# Fitting a nanobody to an acidic site on a nucleoid-associated protein

This site posed an awkward chemical problem. Carboxylates (target D56, D64, E66 and D70) lay beside a glycine-rich loop and nonpolar helix residues, so a binder had to cover greasy surface without stranding charged groups away from water. The target was nucleoid-associated protein HKBW3S06_00857 from Candidatus Hakubella thermalkaliphila.

Target sequence: MNGNVIKMMGQLKKMQKEVARIQEELSRESFVATSGGGTVRVSVNGNQEVVEVTIDPAALNPEDAEILQDMLVVAINEAMDQSRQAYARKMGDLTASLGLPPGIL

Starting nanobody: QVQLQESGGGLVQAGGSLRLSCAASGITNPIYIMAWYRQTPGKQRERIAIIFRSGNTVYVDSVKGRFTISRDDAKNTMYLQMNSLIPEDTAVYYCNLYVSRRRSVLAFWGRGTQVTVSS

Structure prediction before any mutation:
Amino acid sequence: MNGNVIKMMGQLKKMQKEVARIQEELSRESFVATSGGGTVRVSVNGNQEVVEVTIDPAALNPEDAEILQDMLVVAINEAMDQSRQAYARKMGDLTASLGLPPGIL
Amino acid sequence: QVQLQESGGGLVQAGGSLRLSCAASGITNPIYIMAWYRQTPGKQRERIAIIFRSGNTVYVDSVKGRFTISRDDAKNTMYLQMNSLIPEDTAVYYCNLYVSRRRSVLAFWGRGTQVTVSS
Repeated sequence: MNGNVIKMMGQLKKMQKEVARIQEELSRESFVATSGGGTVRVSVNGNQEVVEVTIDPAALNPEDAEILQDMLVVAINEAMDQSRQAYARKMGDLTASLGLPPGIL
Repeated sequence: QVQLQESGGGLVQAGGSLRLSCAASGITNPIYIMAWYRQTPGKQRERIAIIFRSGNTVYVDSVKGRFTISRDDAKNTMYLQMNSLIPEDTAVYYCNLYVSRRRSVLAFWGRGTQVTVSS
């Protein structure tokens, strides 16, 4: 009884350390998406944080506000999708090595 | 159905001029961004000029001062005036445009037109 609980707690600790290590690795990765032929560029790290947004100054006009808003939505969501996929791949490798179902982490 | 058709390409001697046109049909949304790209064999397509709905323009250094992009929104047509042509300008030229569609940006491309500059 106590041996099974102790072994399970040890594996939980190991998993927590691996998740933290993977998150540290993900914080250094960069995922870039552009919209409008490069008019808007968004960079996101592997922990789904927006790191940088750049906008071509030639696009900063009242007449282009609507397309800029749409370009931002597209680029942010695309960069976020890349970040989520990278997170899922890293955590999927961990869960597979532990015999757990995909997506549990 | 959106269609883009380039015209005005061809053979020209170095130092000469050409004017490319790109007519867009089937577009129901305002065109915000229009651009010209060019591609030489074995290289990636390069954006050389862009014009925004405001009329603001951006050019790559290799064409700046020689090429002028313009647009006629009433005709959904854009132009590229190409002056002082050099053999290095030889490429297939493509028109490109972007429209906004509620939280989306759609890109359209023409088929391309060949420009050949002989020495």

Every structure and binding verdict here came from computation rather than experiment. Residues are numbered sequentially along each chain, not by an antibody scheme. All swaps were in the binder, each made on the best design so far, called the template.

## Trial 1: S54T

In CDR2, S54 touched and hydrogen-bonded to target N61. With threonine there, predicted affinity was lowered relative to the template. T54 kept the contact but lost the bond, perhaps because its methyl reoriented the hydroxyl. Binder Y32 also lost its bond to target E66.

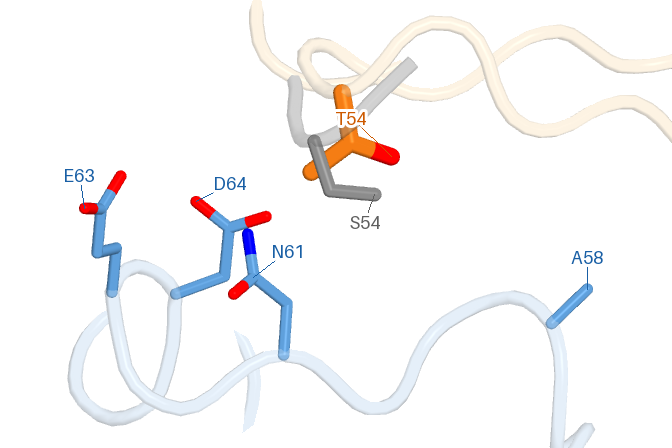
S54T, with the old side chain gray, the new one orange, and target A58, N61, E63 and D64 blue. Each close-up shows one of several predicted models, with close polar atoms joined by dashes; the discussion ignores those that don't recur across predictions.

## Trial 2: S54N+N56Y+Y98I

S54 and N56 bonded to target N61, N56 also to the target A58 backbone, and CDR3's Y98 lay against target G36 and G37. The computed change in binding was a large decrease. No reliable complex emerged, and blame could not be divided among the swaps.

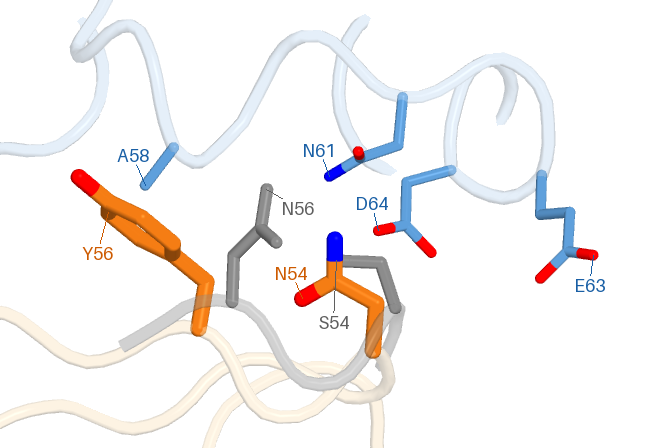
S54N and N56Y beside target A58, N61, E63 and D64.

## Trial 3: R53N+N56Y+S100R

R53 grazed target E63 and D64, N56 held target A58 and N61, and CDR3's S100 met target I67 and bonded to D70. These swaps sharply reduced predicted affinity. The binder could not be placed convincingly, possibly because two compact hydrogen-bonding residues had become bulky.

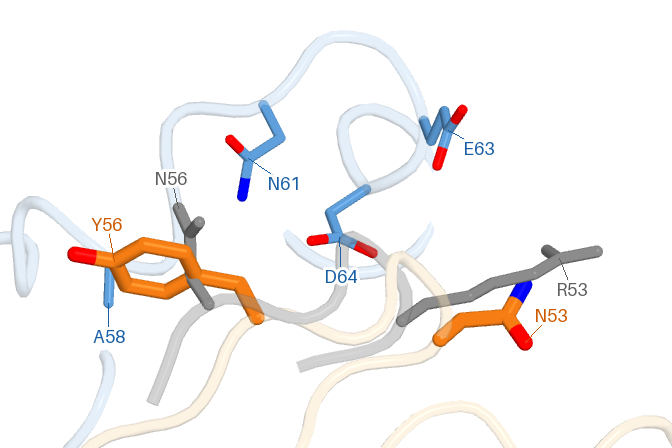
N56Y and R53N with target A58, N61, E63 and D64.

## Trial 4: Y98H

Y98 covered target G36 and G37 and bonded to the G37 backbone. The variant's modelled grip was about as tight as before, so the template stayed. H98 retained only the contact with target G36, suggesting that a ring against this loop sufficed without the bond.

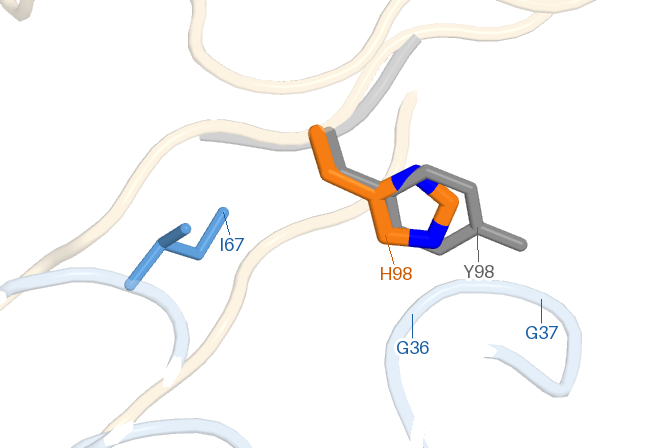
Y98H with target G36, G37 and I67.

## Trial 5: Y32E

In CDR1, Y32 rested on target E66 and I67 and bonded to E66. The binder bearing Y32E underperformed the template in the prediction. E32 kept only target I67, probably because E66 repelled it. A new bond from binder S54 to target D64 did not compensate.

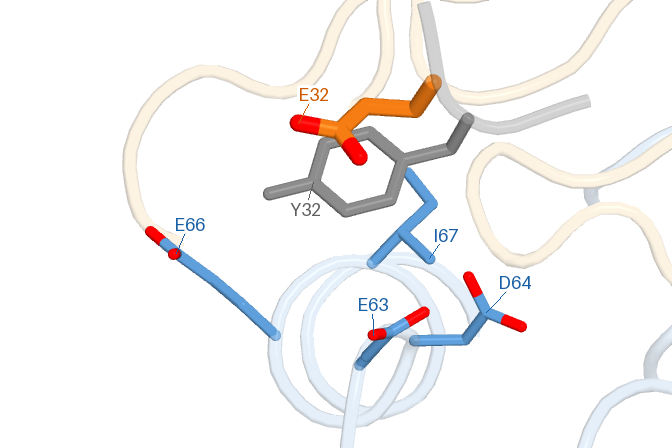
Y32E near target E63, D64, E66 and I67.

## Trial 6: Y32N+F52D+Y98F

Y32 contacted target E66 and I67, Y98 the target's glycine loop, and CDR2's F52 a patch of target T39, A58, A59 and D64. Predicted binding worsened greatly, and no trustworthy arrangement was found. A carboxylate replacing the ring beside target D64 was a plausible cause, though not an isolated one.

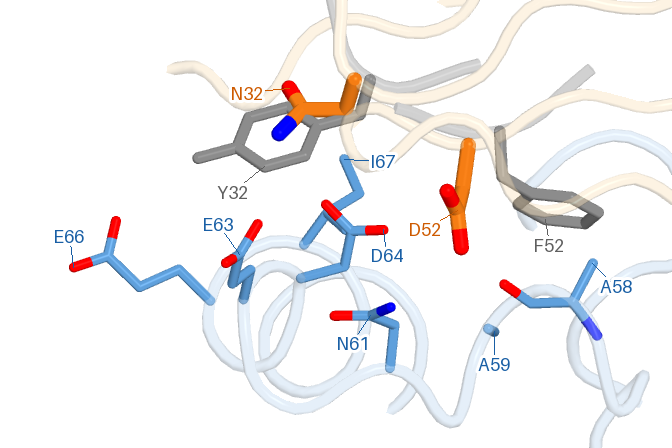
F52D and Y32N with target A58, A59, N61, E63, D64, E66 and I67.

## Trial 7: R103G

R103 in CDR3 bonded to target D70 through its backbone. With glycine there, predicted affinity was raised, and this design became the template. G103 made the same bond, so the contacts did not explain the gain. Glycine may have let the loop settle with less strain.

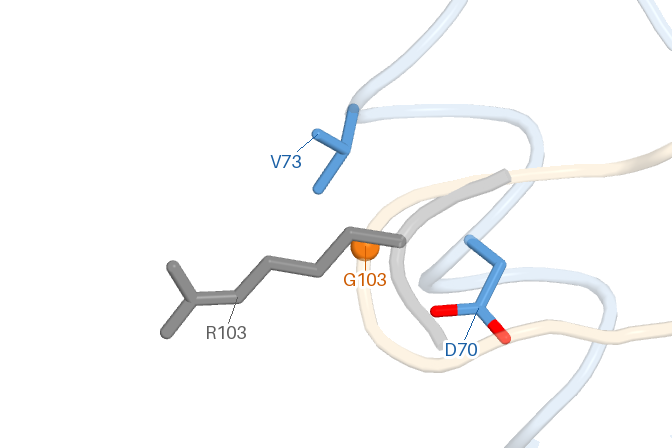
R103G beside target D70 and V73.

## Trial 8: T57W+S100Y+G103L

CDR2's T57 skimmed target A58, S100 touched target I67, and both S100 and G103 bonded to target D70. Computed binding showed a large decrease.

Y100 and L103 kept those bonds, and W57 remained peripheral. Although binder R53 gained a salt bridge to target D64, its backbone bond there vanished, as did binder F52's contact with D64 and binder S54's bond to target N61. Extra bulk in CDR3 may have shifted CDR2.

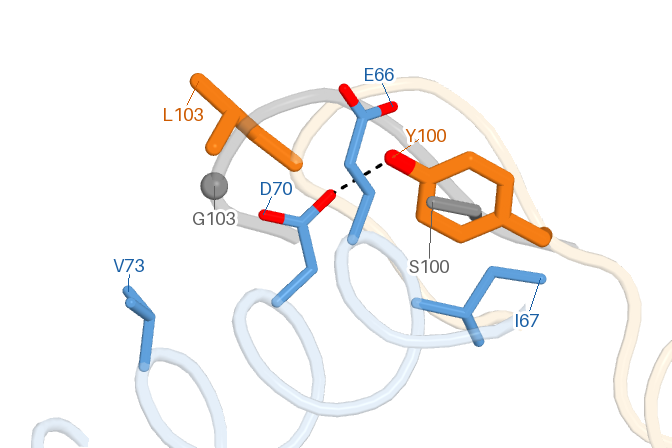
S100Y and G103L with target E66, I67, D70 and V73.

## Trial 9: F52A+N56W+S104K

F52 and N56 met the target around A58, while CDR3's S104 brushed target D70 and V74. The combination greatly reduced expected affinity and left no dependable model of the complex. Removing one CDR2 ring and adding a larger one nearby probably spoiled the fit.

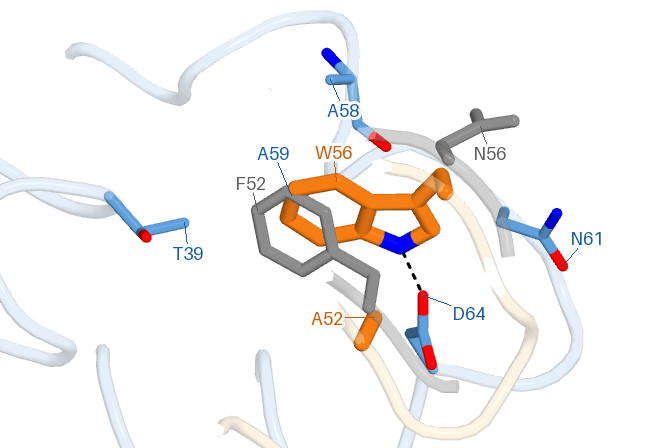
N56W and F52A with target T39, A58, A59, N61 and D64.

## Trial 10: S100I

S100 sat against target I67 and hydrogen-bonded to D70. The variant's predicted grip was far looser than before. I100 touched both residues but had no hydroxyl to offer the carboxylate. Binder R53 also lost its bond to target D64, and binder S54 and N56 theirs to target N61, suggesting that the branched side chain disturbed CDR2 as well.

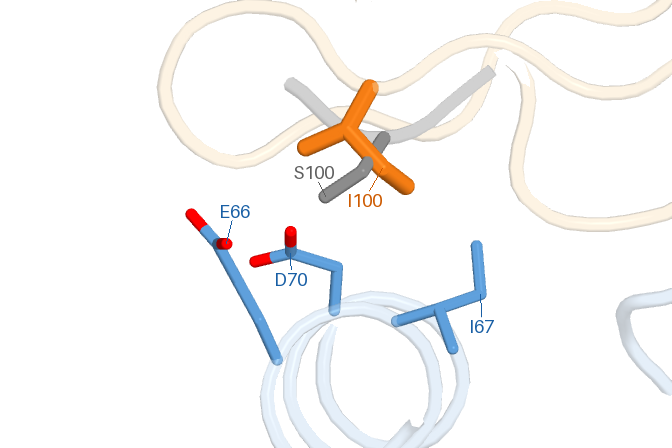
S100I against target E66, I67 and D70.

## Trial 11: I31N

I31 in CDR1 leaned on target E66. The binder bearing I31N was predicted to perform like the template and was not kept. N31 hydrogen-bonded to E66, and binder R47 gained bonds to target T39 and the G36 backbone. These may only have repaid the cost of displacing water.

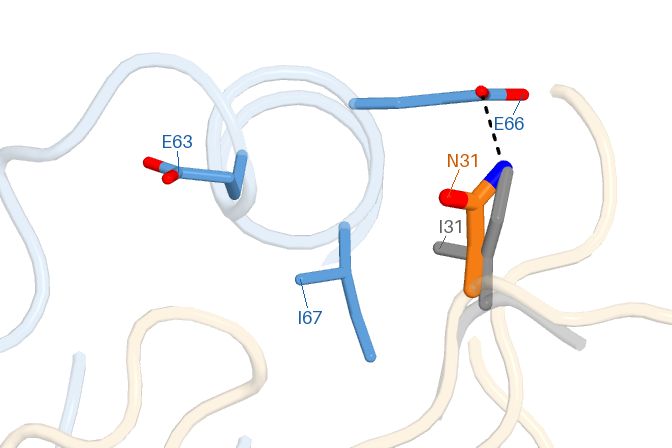
I31N near target E63, E66 and I67.

## Trial 12: F52K+S54R+R102I

F52 covered the patch around target A58 and A59, S54 bonded to target N61 and D64, and CDR3's R102 hardly reached target D70. Modelled binding worsened severely, with no credible placement of the binder. Long cationic side chains in CDR2 apparently could not substitute for shape, even on an acidic target.

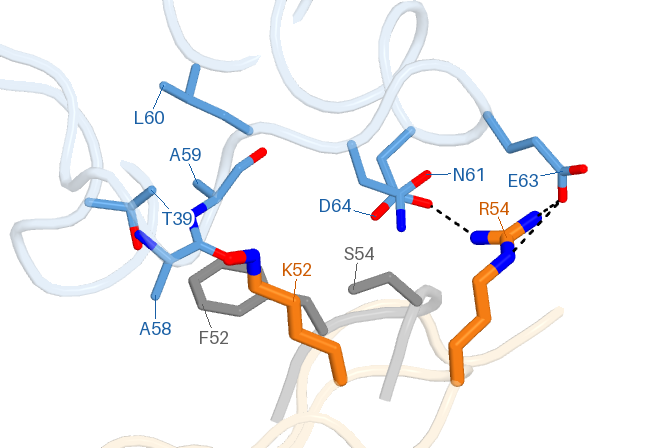
F52K and S54R with target T39, A58, A59, L60, N61, E63 and D64.

## Trial 13: F52S

This swap isolated F52, whose ring lay on target T39, A58, A59 and D64. Relative to the template, predicted affinity was greatly lowered. S52 bonded to target D64 and the A58 backbone, and binder R47 gained a salt bridge to target D56, but binder N56 lost its bonds to target A58 and N61. The new polar contacts seemed a poor exchange for aromatic packing.

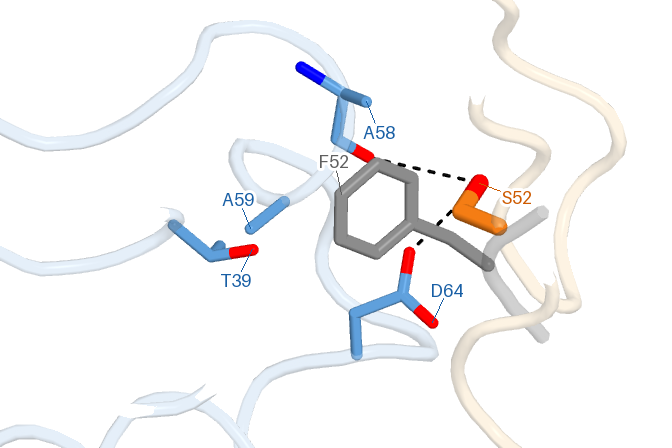
F52S with target T39, A58, A59 and D64.

## Trial 14: P30S+I31N+V58S

CDR1's P30 had no consistent target contact, I31 touched target E66, and CDR2's V58 grazed target D56 and A58. The computed change in binding was an increase, and all three swaps entered the template.

S58 hydrogen-bonded to target D56. Binder framework residue R47 gained a salt bridge to that aspartate, plus bonds to target T39 and the G36 backbone. Neither S30 nor N31 engaged steadily, so the polar network around D56 was a likely explanation, although V58S was never tested alone.

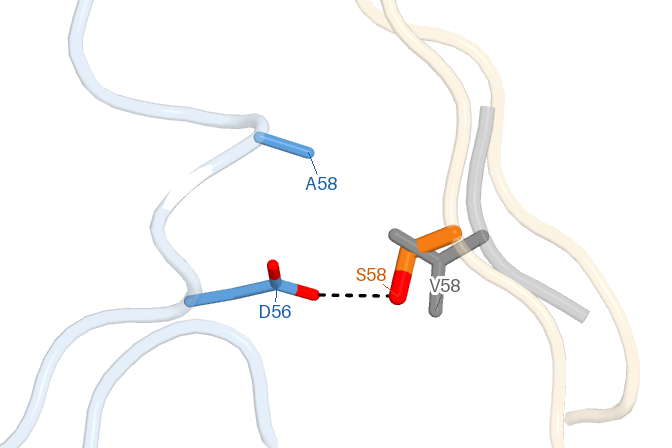
V58S beside target D56 and A58.

## Trial 15: I33A+R53K+L106P

CDR1's I33 rested on target I67 and M71, R53's backbone bonded to target D64, and CDR3's L106 made no lasting contact. Together the swaps enhanced predicted affinity and were carried forward.

A33 only brushed target I67, K53 kept the backbone bond, and P106 stayed off the interface. Binder Y98 now reached target M71 and binder V105 reached I67, although binder S54 lost its bond to target N61. CDR3 may have settled closer to the helix, but no single swap could be credited.

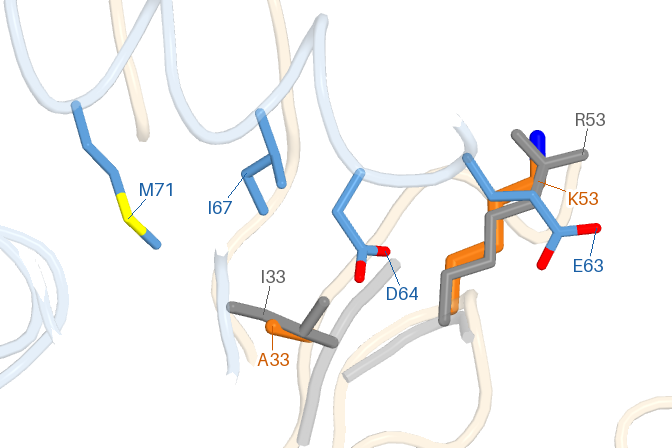
R53K and I33A with target E63, D64, I67 and M71.

## Trial 16: N31I+S58A+S104G

In this template, N31 bonded to target E66, S58 bonded to target D56, and S104 skimmed target D70 and V74. The variant's modelled grip was looser than before.

Both bonds disappeared. Binder R47 lost its links to target D56 and G37, and binder F52 left target T39, while binder Y32 regained target E66 and I67. The result fitted the idea that the serine had supported the network around D56, without proving it.

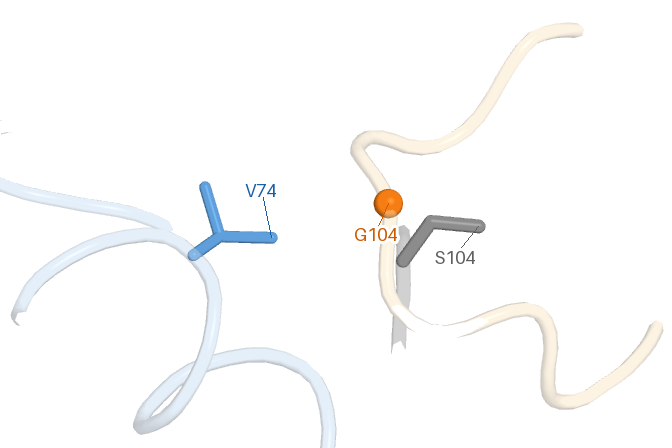
S104G near target V74.

## Trial 17: N29S+S30D+V99E

N29 and S30 in CDR1 and V99 in CDR3 all lacked persistent target contacts. The binder bearing these swaps performed like the template in the prediction, and they were not adopted. The new residues also stayed clear of the target, which probably explained why added negative charge was tolerated.

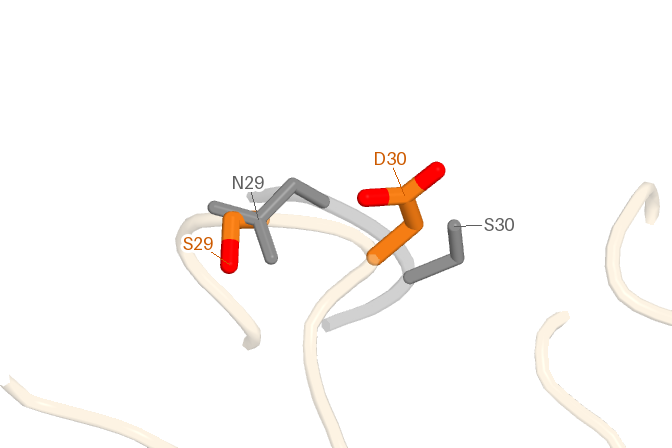
N29S and S30D, with no target residue close enough to draw.

## The best design and what the target wanted

The best design came from trial 15 and carried P30S+I31N+I33A+R53K+V58S+R103G+L106P. Its interface was modelled confidently, and its predicted binding was far better than that of the starting nanobody.

Final sequence: QVQLQESGGGLVQAGGSLRLSCAASGITNSNYAMAWYRQTPGKQRERIAIIFKSGNTSYVDSVKGRFTISRDDAKNTMYLQMNSLIPEDTAVYYCNLYVSRRGSVPAFWGRGTQVTVSS

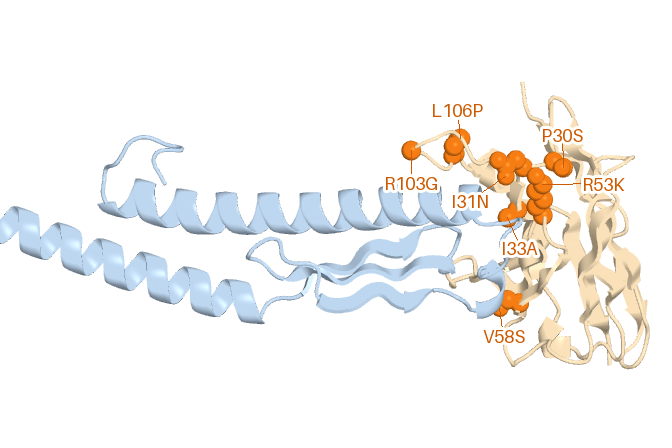
The final complex, with the target pale blue, the binder pale orange and side chains that differ from the start as orange spheres.

The predictions favored nonpolar packing bordered by compact hydrogen-bonding residues. Binder F52 supplied a ring over target A58 and A59, binder Y98 covered the glycine loop (where histidine also served), and binder V105 lay on target I67 and M71. Serines suited binder positions 54, 58 and 100, facing target D64, D56 and D70 respectively. Binder R47 and N56 added bonds to the target backbone, and glycine beat arginine at binder position 103, where the main chain did the bonding.

The predictions disfavored small or charged replacements for binder F52, branching at positions 54 and 100, and an acid at position 32 beside target E66. Bulky aromatics at binder position 56 also fared badly, though only combinations tested them. Overall, the models favored keeping the ring at position 52 and meeting the target's carboxylates with side chains small enough to leave that packing undisturbed.